The target is tRNA-specific adenosine deaminase.

Target sequence: MDLKWDRRFLALAHHISQWSKDPSTQVGCVVVGPDREIRSTGFNGLPRGIEDTVERLGTRELKYPLICHAEENAIMHAARIGVALKGCMAYVTWPPCTRCARSLIQAGVDEVVYPGPIEIPERWEEDFRISKAMFDEAGVSVREVDTREG

Starting minibinder sequence: DLSEDEQMLYAIAAQMLRLIQAGMSPGNEDGKDFESYKKSVMAMAADFSPEEKARLEAFLESLR

Modelled complex:
Amino acid sequence: MDLKWDRRFLALAHHISQWSKDPSTQVGCVVVGPDREIRSTGFNGLPRGIEDTVERLGTRELKYPLICHAEENAIMHAARIGVALKGCMAYVTWPPCTRCARSLIQAGVDEVVYPGPIEIPERWEEDFRISKAMFDEAGVSVREVDTREG
Amino acid sequence: DLSEDEQMLYAIAAQMLRLIQAGMSPGNEDGKDFESYKKSVMAMAADFSPEEKARLEAFLESLR
């Protein structure tokens, strides 16, 4: 995948993140096949059929147990419609946490791409480091793509 | 004549729309309105020239 197409899919992922009803954190994910076909998308949100009240989305203790990450939603949507993600590239607007890194690996995703530069908050530095190490060990390519200009 | 990048983006846009119309839209939400779809495609064309963007937008409107 050349750099222009990386930026285009990251721009799509960013736009999809804006569909999230989470008032504080909006993440988008686009999973793309080897022919640049879109296999799935996702954004963070409560599960289908779970009421997304202002209280739940605005209260960390209520939100965190219920919220599905963009990567998880993209994987599970592919599962719902019967689309394989093996050999695909995941474009995500924020680096995957350890939970999502495990899921992307198990889904057979070959590459993860996110925009840079990204400043990881101190509270997430350990998680980010573990996720990168997990991808490296599993042979999943991780690329930070500069999106400050096109 | 469309450039190679334009041809590819047009093909991707058509694929996305067919999936949405068939109720097989990608993502964790079923069905999106046409304006949301159009904005998604135009976000991918941020580096297109004004002429290329105008052609793309006209193409998308023809699919409405």

All structures here are computed rather than measured, and every statement about binding is a prediction drawn from a modelled interface.

## Mutant 1: positions 12 and 27

Carrying isoleucine 12 to leucine and glycine 27 to leucine, the binder is predicted to bind far worse than the parent sequence, here the starting design. Ile12, in the binder's first helix, lies against target Trp5, Phe9 and Ile38, while Gly27, in the following loop, grazes target Arg48. The mutant has no reliable placement, so altered helix packing and reduced loop flexibility both remain possible causes.

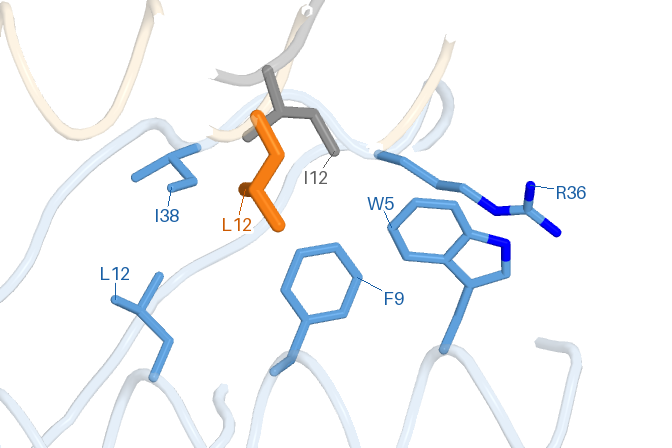
Isoleucine 12 to leucine near target Trp5, Phe9 and Ile38, with the old side chain gray, the new one orange and target residues blue. These views use one predicted model apiece and draw its polar contacts as dashes; a bond that most other predictions lack is treated as absent in the text.

## Mutant 2: positions 28 and 43

With asparagine 28 to valine and alanine 43 to leucine, the binder is expected to hold the target far less firmly. Loop residue Asn28 has no lasting target contact, and Ala43, in the second helix, only brushes target Ala11 and His15. These sparse contacts do not explain the loss, and the mutant's position is uncertain.

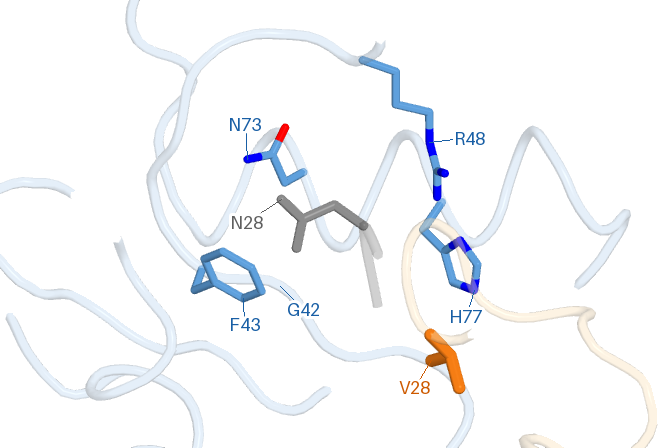
Asparagine 28 to valine, overlaid on the earlier pose near target Phe43, Arg48 and Asn73.

## Mutant 3: positions 5 and 29

Changing aspartate 5 to asparagine and glutamate 29 to arginine severely compromises predicted affinity. The binder's Asp5 forms salt bridges with target Lys4 and Arg8, which neutral asparagine cannot reproduce, and its Glu29 rests on target Phe43. No dependable pose emerges, but the lost negative charge plausibly contributes.

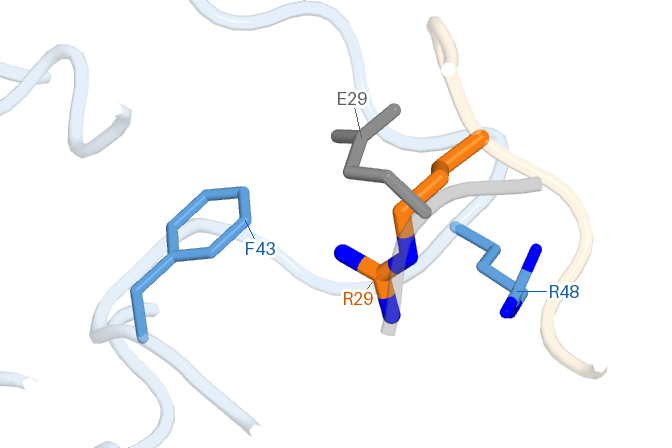
Glutamate 29 to arginine, overlaid on the earlier pose near target Phe43 and Arg48.

## Mutant 4: positions 26 and 28

Following proline 26 to histidine and asparagine 28 to valine, computed affinity decreases relative to the parent sequence. Of these loop residues, only Pro26 reaches the target, lightly, at His77. The mutant cannot be placed with confidence, and the contacts offer no explanation.

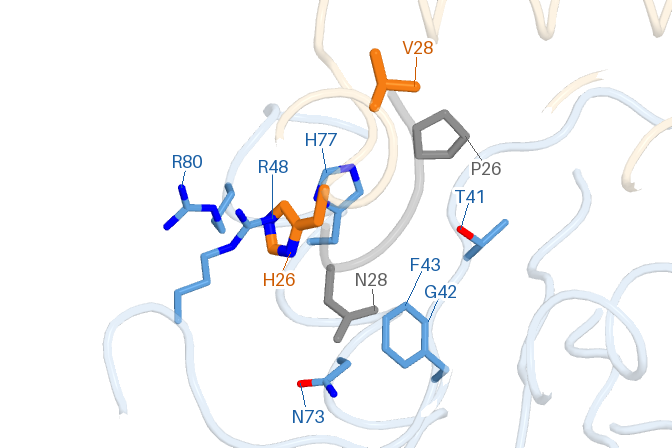
Proline 26 to histidine and asparagine 28 to valine, overlaid on the earlier pose near target Arg48 and His77.

## Mutant 5: positions 39 and 44

Under lysine 39 to asparagine and methionine 44 to tryptophan, predicted binding is much worse. In the binder's second helix, Lys39 leans on target His15, and Met44 fits against target Arg8, Phe9 and Leu12. A rigid indole may not follow this surface as flexible methionine does, although the new pose is too uncertain to tell.

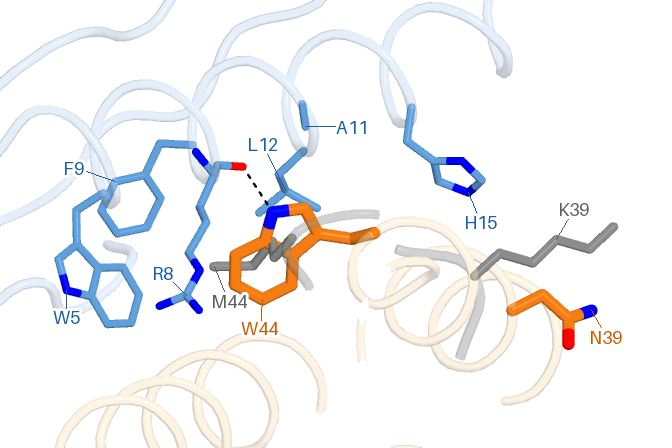
Methionine 44 to tryptophan and lysine 39 to asparagine, near target Arg8, Phe9, Leu12 and His15.

## Mutant 6: positions 39 and 44

Carrying lysine 39 to asparagine and methionine 44 to aspartate, the binder is expected to bind far worse, again without a settled pose. A carboxylate is a poor match for target Phe9 and Leu12, even with target Arg8 nearby. The binder's Asn39, shared with the previous mutant, could also account for both losses.

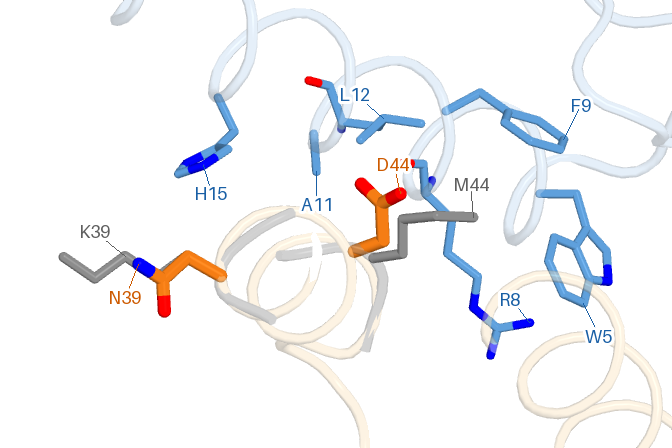
Methionine 44 to aspartate and lysine 39 to asparagine, overlaid on the earlier pose near target Arg8, Phe9, Leu12 and His15.

## Mutant 7: positions 26 and 44

With proline 26 to threonine and methionine 44 to alanine, the modelled binder holds the target far less firmly. No reliable pose is found. Alanine is probably too short to cover the target patch that Met44 occupies, though the loop change may contribute.

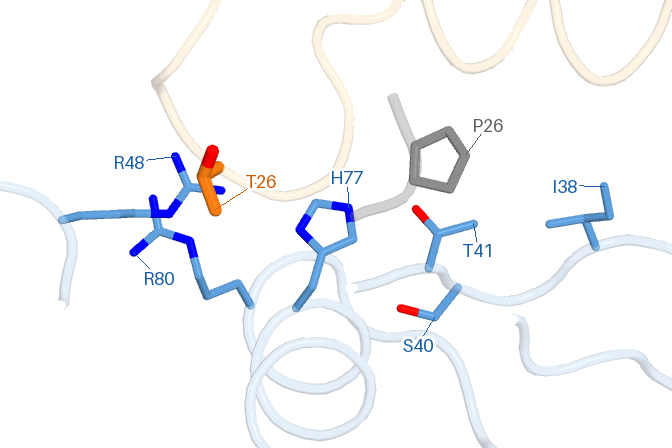
Proline 26 to threonine, overlaid on the earlier pose near target Arg48, His77 and Arg80.

## Mutant 8: positions 16 and 25

Changing methionine 16 to leucine and serine 25 to asparagine greatly boosts predicted affinity. Binder position 16 trades packing on target Ile38 for target Leu12. Whereas Ser25 merely skims target His77, Asn25 lies against target Trp19 and Phe43, and its backbone hydrogen bonds to target Arg48 and His77. The binder's Met24 and Pro26 also gain packing, on target Ser40 and Phe43 respectively, suggesting a better seated loop. Both changes enter the parent sequence, their contributions unseparated.

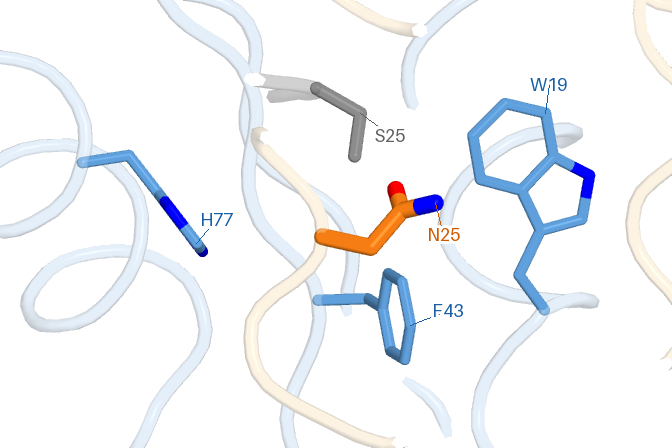
Serine 25 to asparagine near target Trp19, Phe43 and His77, with the old binder overlaid on the new pose.

## Mutant 9: positions 12 and 48

Following isoleucine 12 to methionine and phenylalanine 48 to glutamate, computed affinity falls steeply, and the binder's placement becomes doubtful. Methionine may fit target Trp5, Phe9 and Ile38 less well than isoleucine. The binder's Phe48 scarcely reaches target Arg8, but a charge in its place could disturb the binder's own fold.

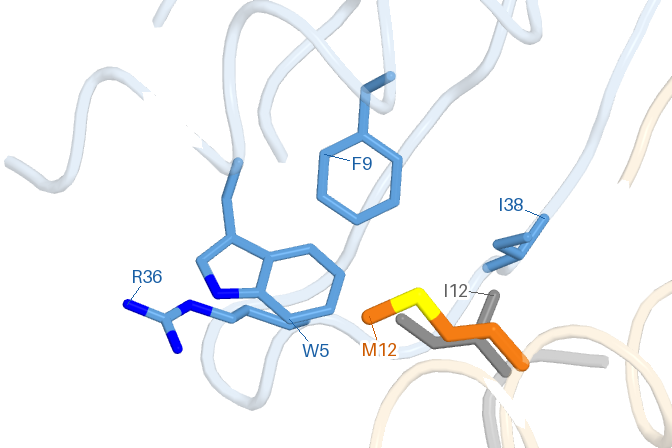
Isoleucine 12 to methionine near target Trp5, Phe9 and Ile38.

## Mutant 10: positions 12 and 29

Under isoleucine 12 to asparagine and glutamate 29 to glycine, predicted binding is better. The binder's Asn12 gives up packing on target Trp5 and Phe9, but keeps Ile38 and hydrogen bonds to the target backbone at Arg36 and Ile38. Its Asp5 gains a hydrogen bond to target Trp5. Position 29 has no stable contact before or after, so the amide's pairing with exposed backbone is the likelier explanation. Both changes are carried forward.

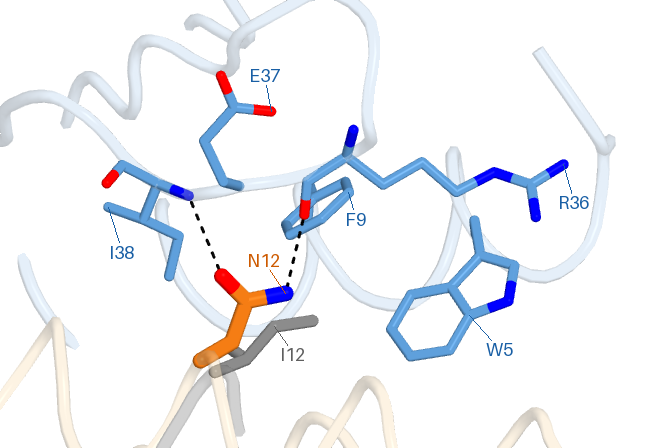
Isoleucine 12 to asparagine near target Arg36, Glu37 and Ile38.

## Mutant 11: positions 26 and 30

Carrying proline 26 to glycine and aspartate 30 to glycine, the binder is predicted to bind much like the parent sequence. Its loop loses Pro26's packing on target Gly45 and Asp30's salt bridge to target Lys21, while Gly30 makes a backbone hydrogen bond with target Trp19. The lost contacts may be dispensable or offset by this bond. Neither change is kept.

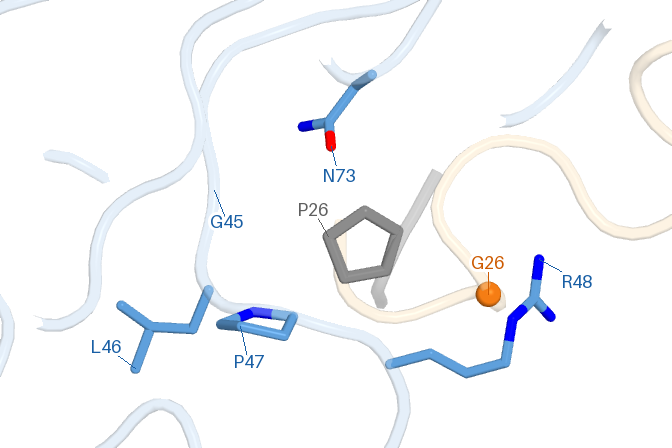
Proline 26 to glycine near target Gly45 and Arg48.

## Mutant 12: positions 9 and 43

With leucine 9 to phenylalanine and alanine 43 to methionine, the binder is expected to hold the target less firmly. Both larger residues keep their target partners, Trp5 and His15 respectively, and the new phenylalanine also reaches target Arg8. However, binder Gln15 loses its hydrogen bond to the target's Ile38 backbone, and binder Met44 leaves target Phe9. The added bulk may displace the helices.

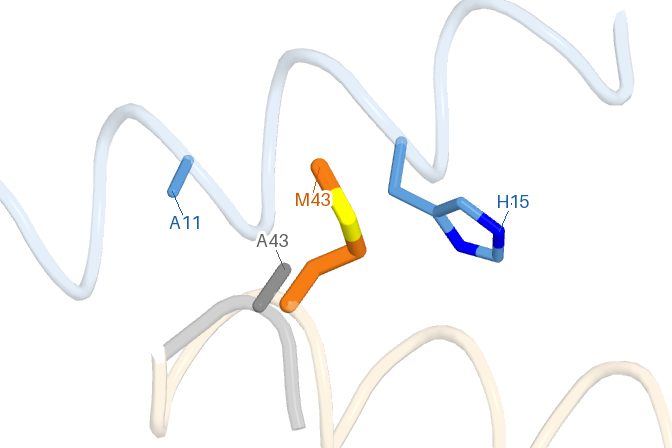
Alanine 43 to methionine near target Ala11 and His15.

## Mutant 13: positions 5 and 12

Changing aspartate 5 to serine and asparagine 12 to alanine compromises modelled affinity. The binder's Ser5 loses the salt bridges to target Lys4 and Arg8 and the hydrogen bond to target Trp5. Its Ala12 still touches target Ile38 but has no amide to pair with the backbone there. Either loss could explain the decline.

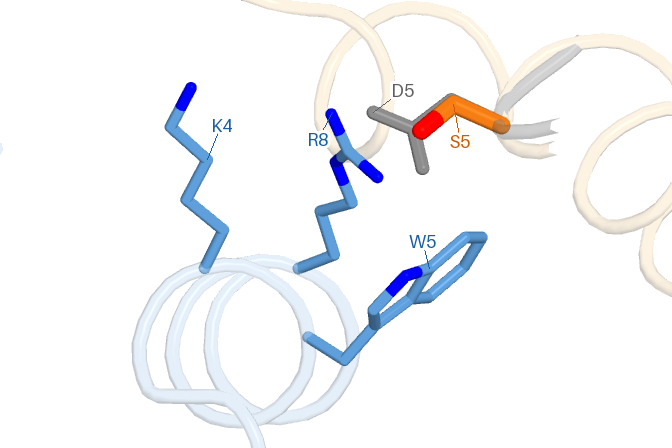
Aspartate 5 to serine near target Lys4, Trp5 and Arg8.

## Mutant 14: positions 12 and 48

Following asparagine 12 to leucine and phenylalanine 48 to leucine, predicted affinity decreases. The binder's Leu12 restores packing on target Trp5 and Phe9 but forfeits the hydrogen bonds to the target backbone, while position 48 remains marginal beside target Arg8. Polar pairing at position 12 thus appears more valuable than extra hydrophobic contact.

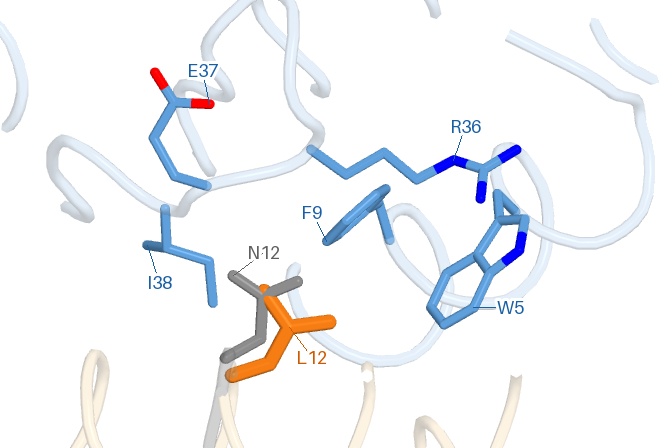
Asparagine 12 to leucine near target Trp5, Phe9, Arg36 and Ile38.

## Mutant 15: positions 19 and 44

Under leucine 19 to serine and methionine 44 to isoleucine, computed binding is far worse. The binder's Ser19 exchanges packing on target Arg39 and Ser40 for hydrogen bonds to target His77. Its Ile44 retains target Arg8 and Leu12 but misses Phe9, and its Gln15 loses hold of target Ile38. A shorter, branched residue at 44 may be costly, though serine could share responsibility.

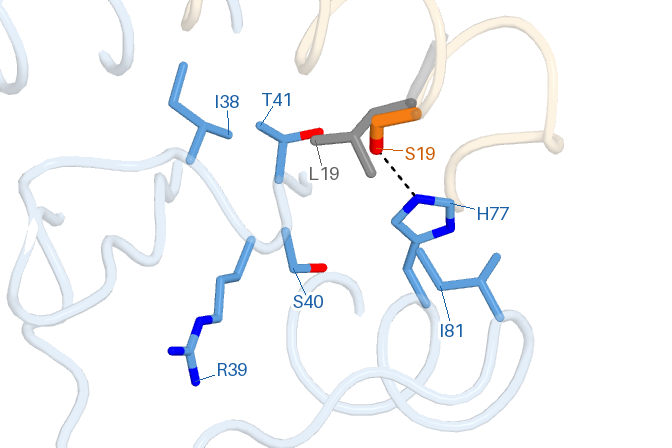
Leucine 19 to serine near target Arg39, Ser40 and His77.

## Mutant 16: positions 19 and 30

Carrying leucine 19 to asparagine and aspartate 30 to proline, the binder is predicted to bind better. Its Asn19 still packs on target Ser40 and adds hydrogen bonds to the target backbone at Arg39 and Thr41, and to the Thr41 and His77 side chains. An amide both donates and accepts hydrogen bonds, which likely suits this strand edge.

The binder's Pro30 trades the salt bridge with target Lys21 for packing on target Trp19. Binder Ala22 and Met24 gain contacts with target Ile81 and Arg48 respectively, although binder Gln15 releases target Ile38. Both changes join the parent sequence.

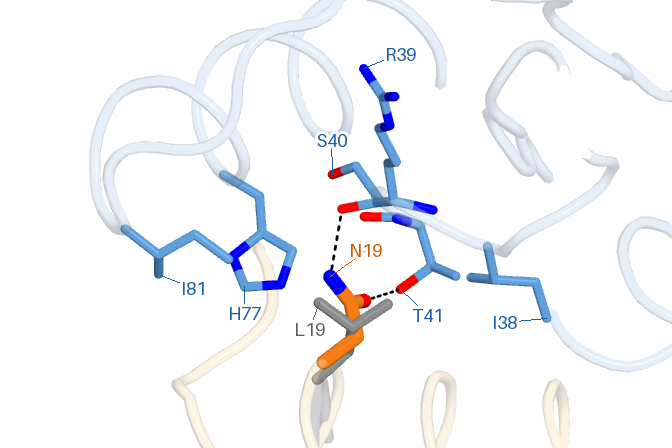
Leucine 19 to asparagine near target Arg39, Ser40, Thr41 and His77.

## Mutant 17: positions 28 and 36

With asparagine 28 to methionine and serine 36 to tryptophan, the modelled binder holds the target less firmly. Both new side chains lie on target Trp19, and the tryptophan also meets target Gln18. However, Asn28's hydrogen bond to target Asp52 disappears, as do those from binder Asn19 to the target's Thr41 backbone and from binder Gly23 to target His77. Crowding around target Trp19 may shift the loop.

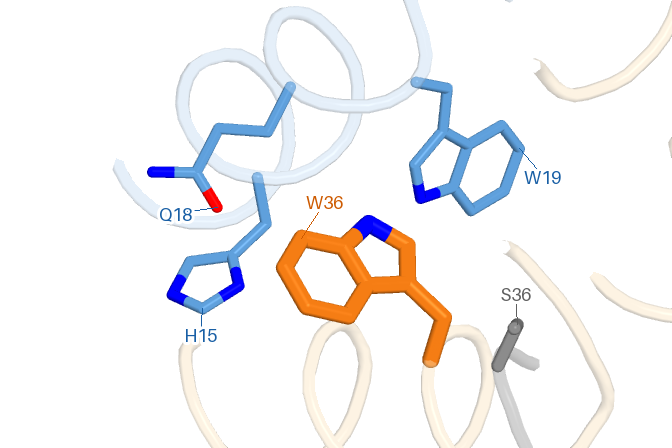
Serine 36 to tryptophan near target His15, Gln18 and Trp19.

## Mutant 18: positions 9 and 24

Changing leucine 9 to isoleucine and methionine 24 to phenylalanine lowers predicted affinity. The binder's Ile9 still meets target Trp5. Its Phe24 rests on target His77, abandoning Met24's packing on target Trp19, Thr41 and Phe43 and its backbone hydrogen bond to target Arg48. The ring may not fit where methionine does, although the first helix also loses contacts with target Trp5, Phe9 and Leu12.

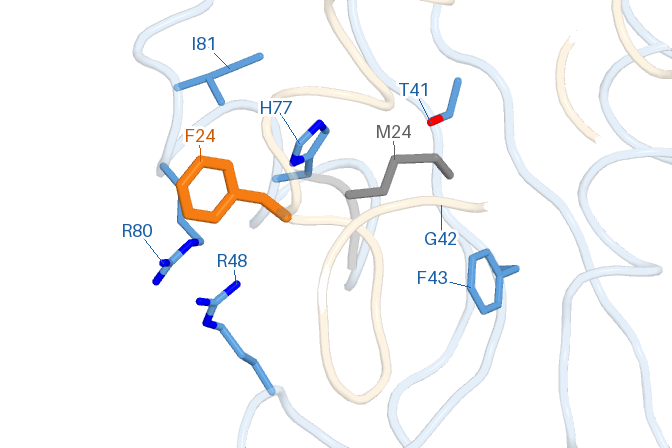
Methionine 24 to phenylalanine near target Thr41, Phe43, Arg48 and His77.

## What the predictions favor

The best design is mutant 16, which has a confidently modelled interface and is predicted to bind far better than the starting design. It carries Asn12, Leu16, Asn19, Asn25, Gly29 and Pro30.

Final sequence: DLSEDEQMLYANAAQLLRNIQAGMNPGNGPGKDFESYKKSVMAMAADFSPEEKARLEAFLESLR

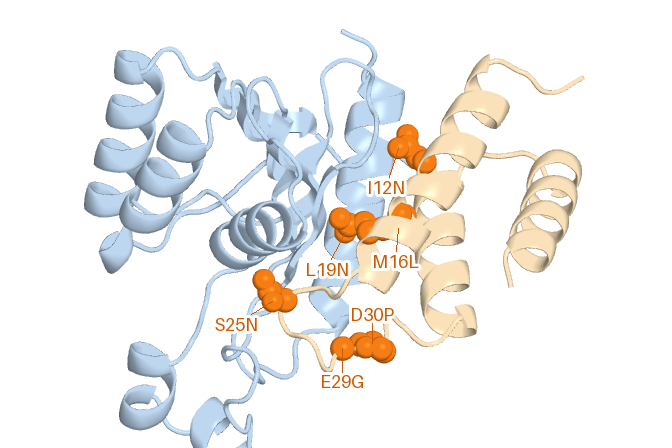
The final complex, with the target pale blue, the binder pale orange and side chains that differ from the start as orange spheres.

Because every mutant pairs two changes, preferences at single positions are inferences. In the binder's first helix, the predictions favor aspartate at 5 against target Lys4 and Arg8, and asparagines at 12 and 19 to pair with the target backbone from Arg36 to Thr41. Hydrophobic residues at 8, 9 and 16 cover target Trp5 and Leu12.

In the binder's loop, they favor methionine at 24 against target Trp19 and Phe43, asparagine at 25 bonding to target Arg48 and Asn73, and asparagine at 28 facing target Asp52. Positions 26 and 30 tolerate glycine when changed together. In and just beyond the second helix, flexible methionine at 44 covers target Phe9 and Leu12, and Asp47 pairs with target Arg8.

The predictions argue against neutralizing binder position 5, replacing Met44, returning position 12 to a hydrophobic residue, or adding bulk at 9, 24, 36 or 43, where larger side chains tend to come with lost contacts elsewhere.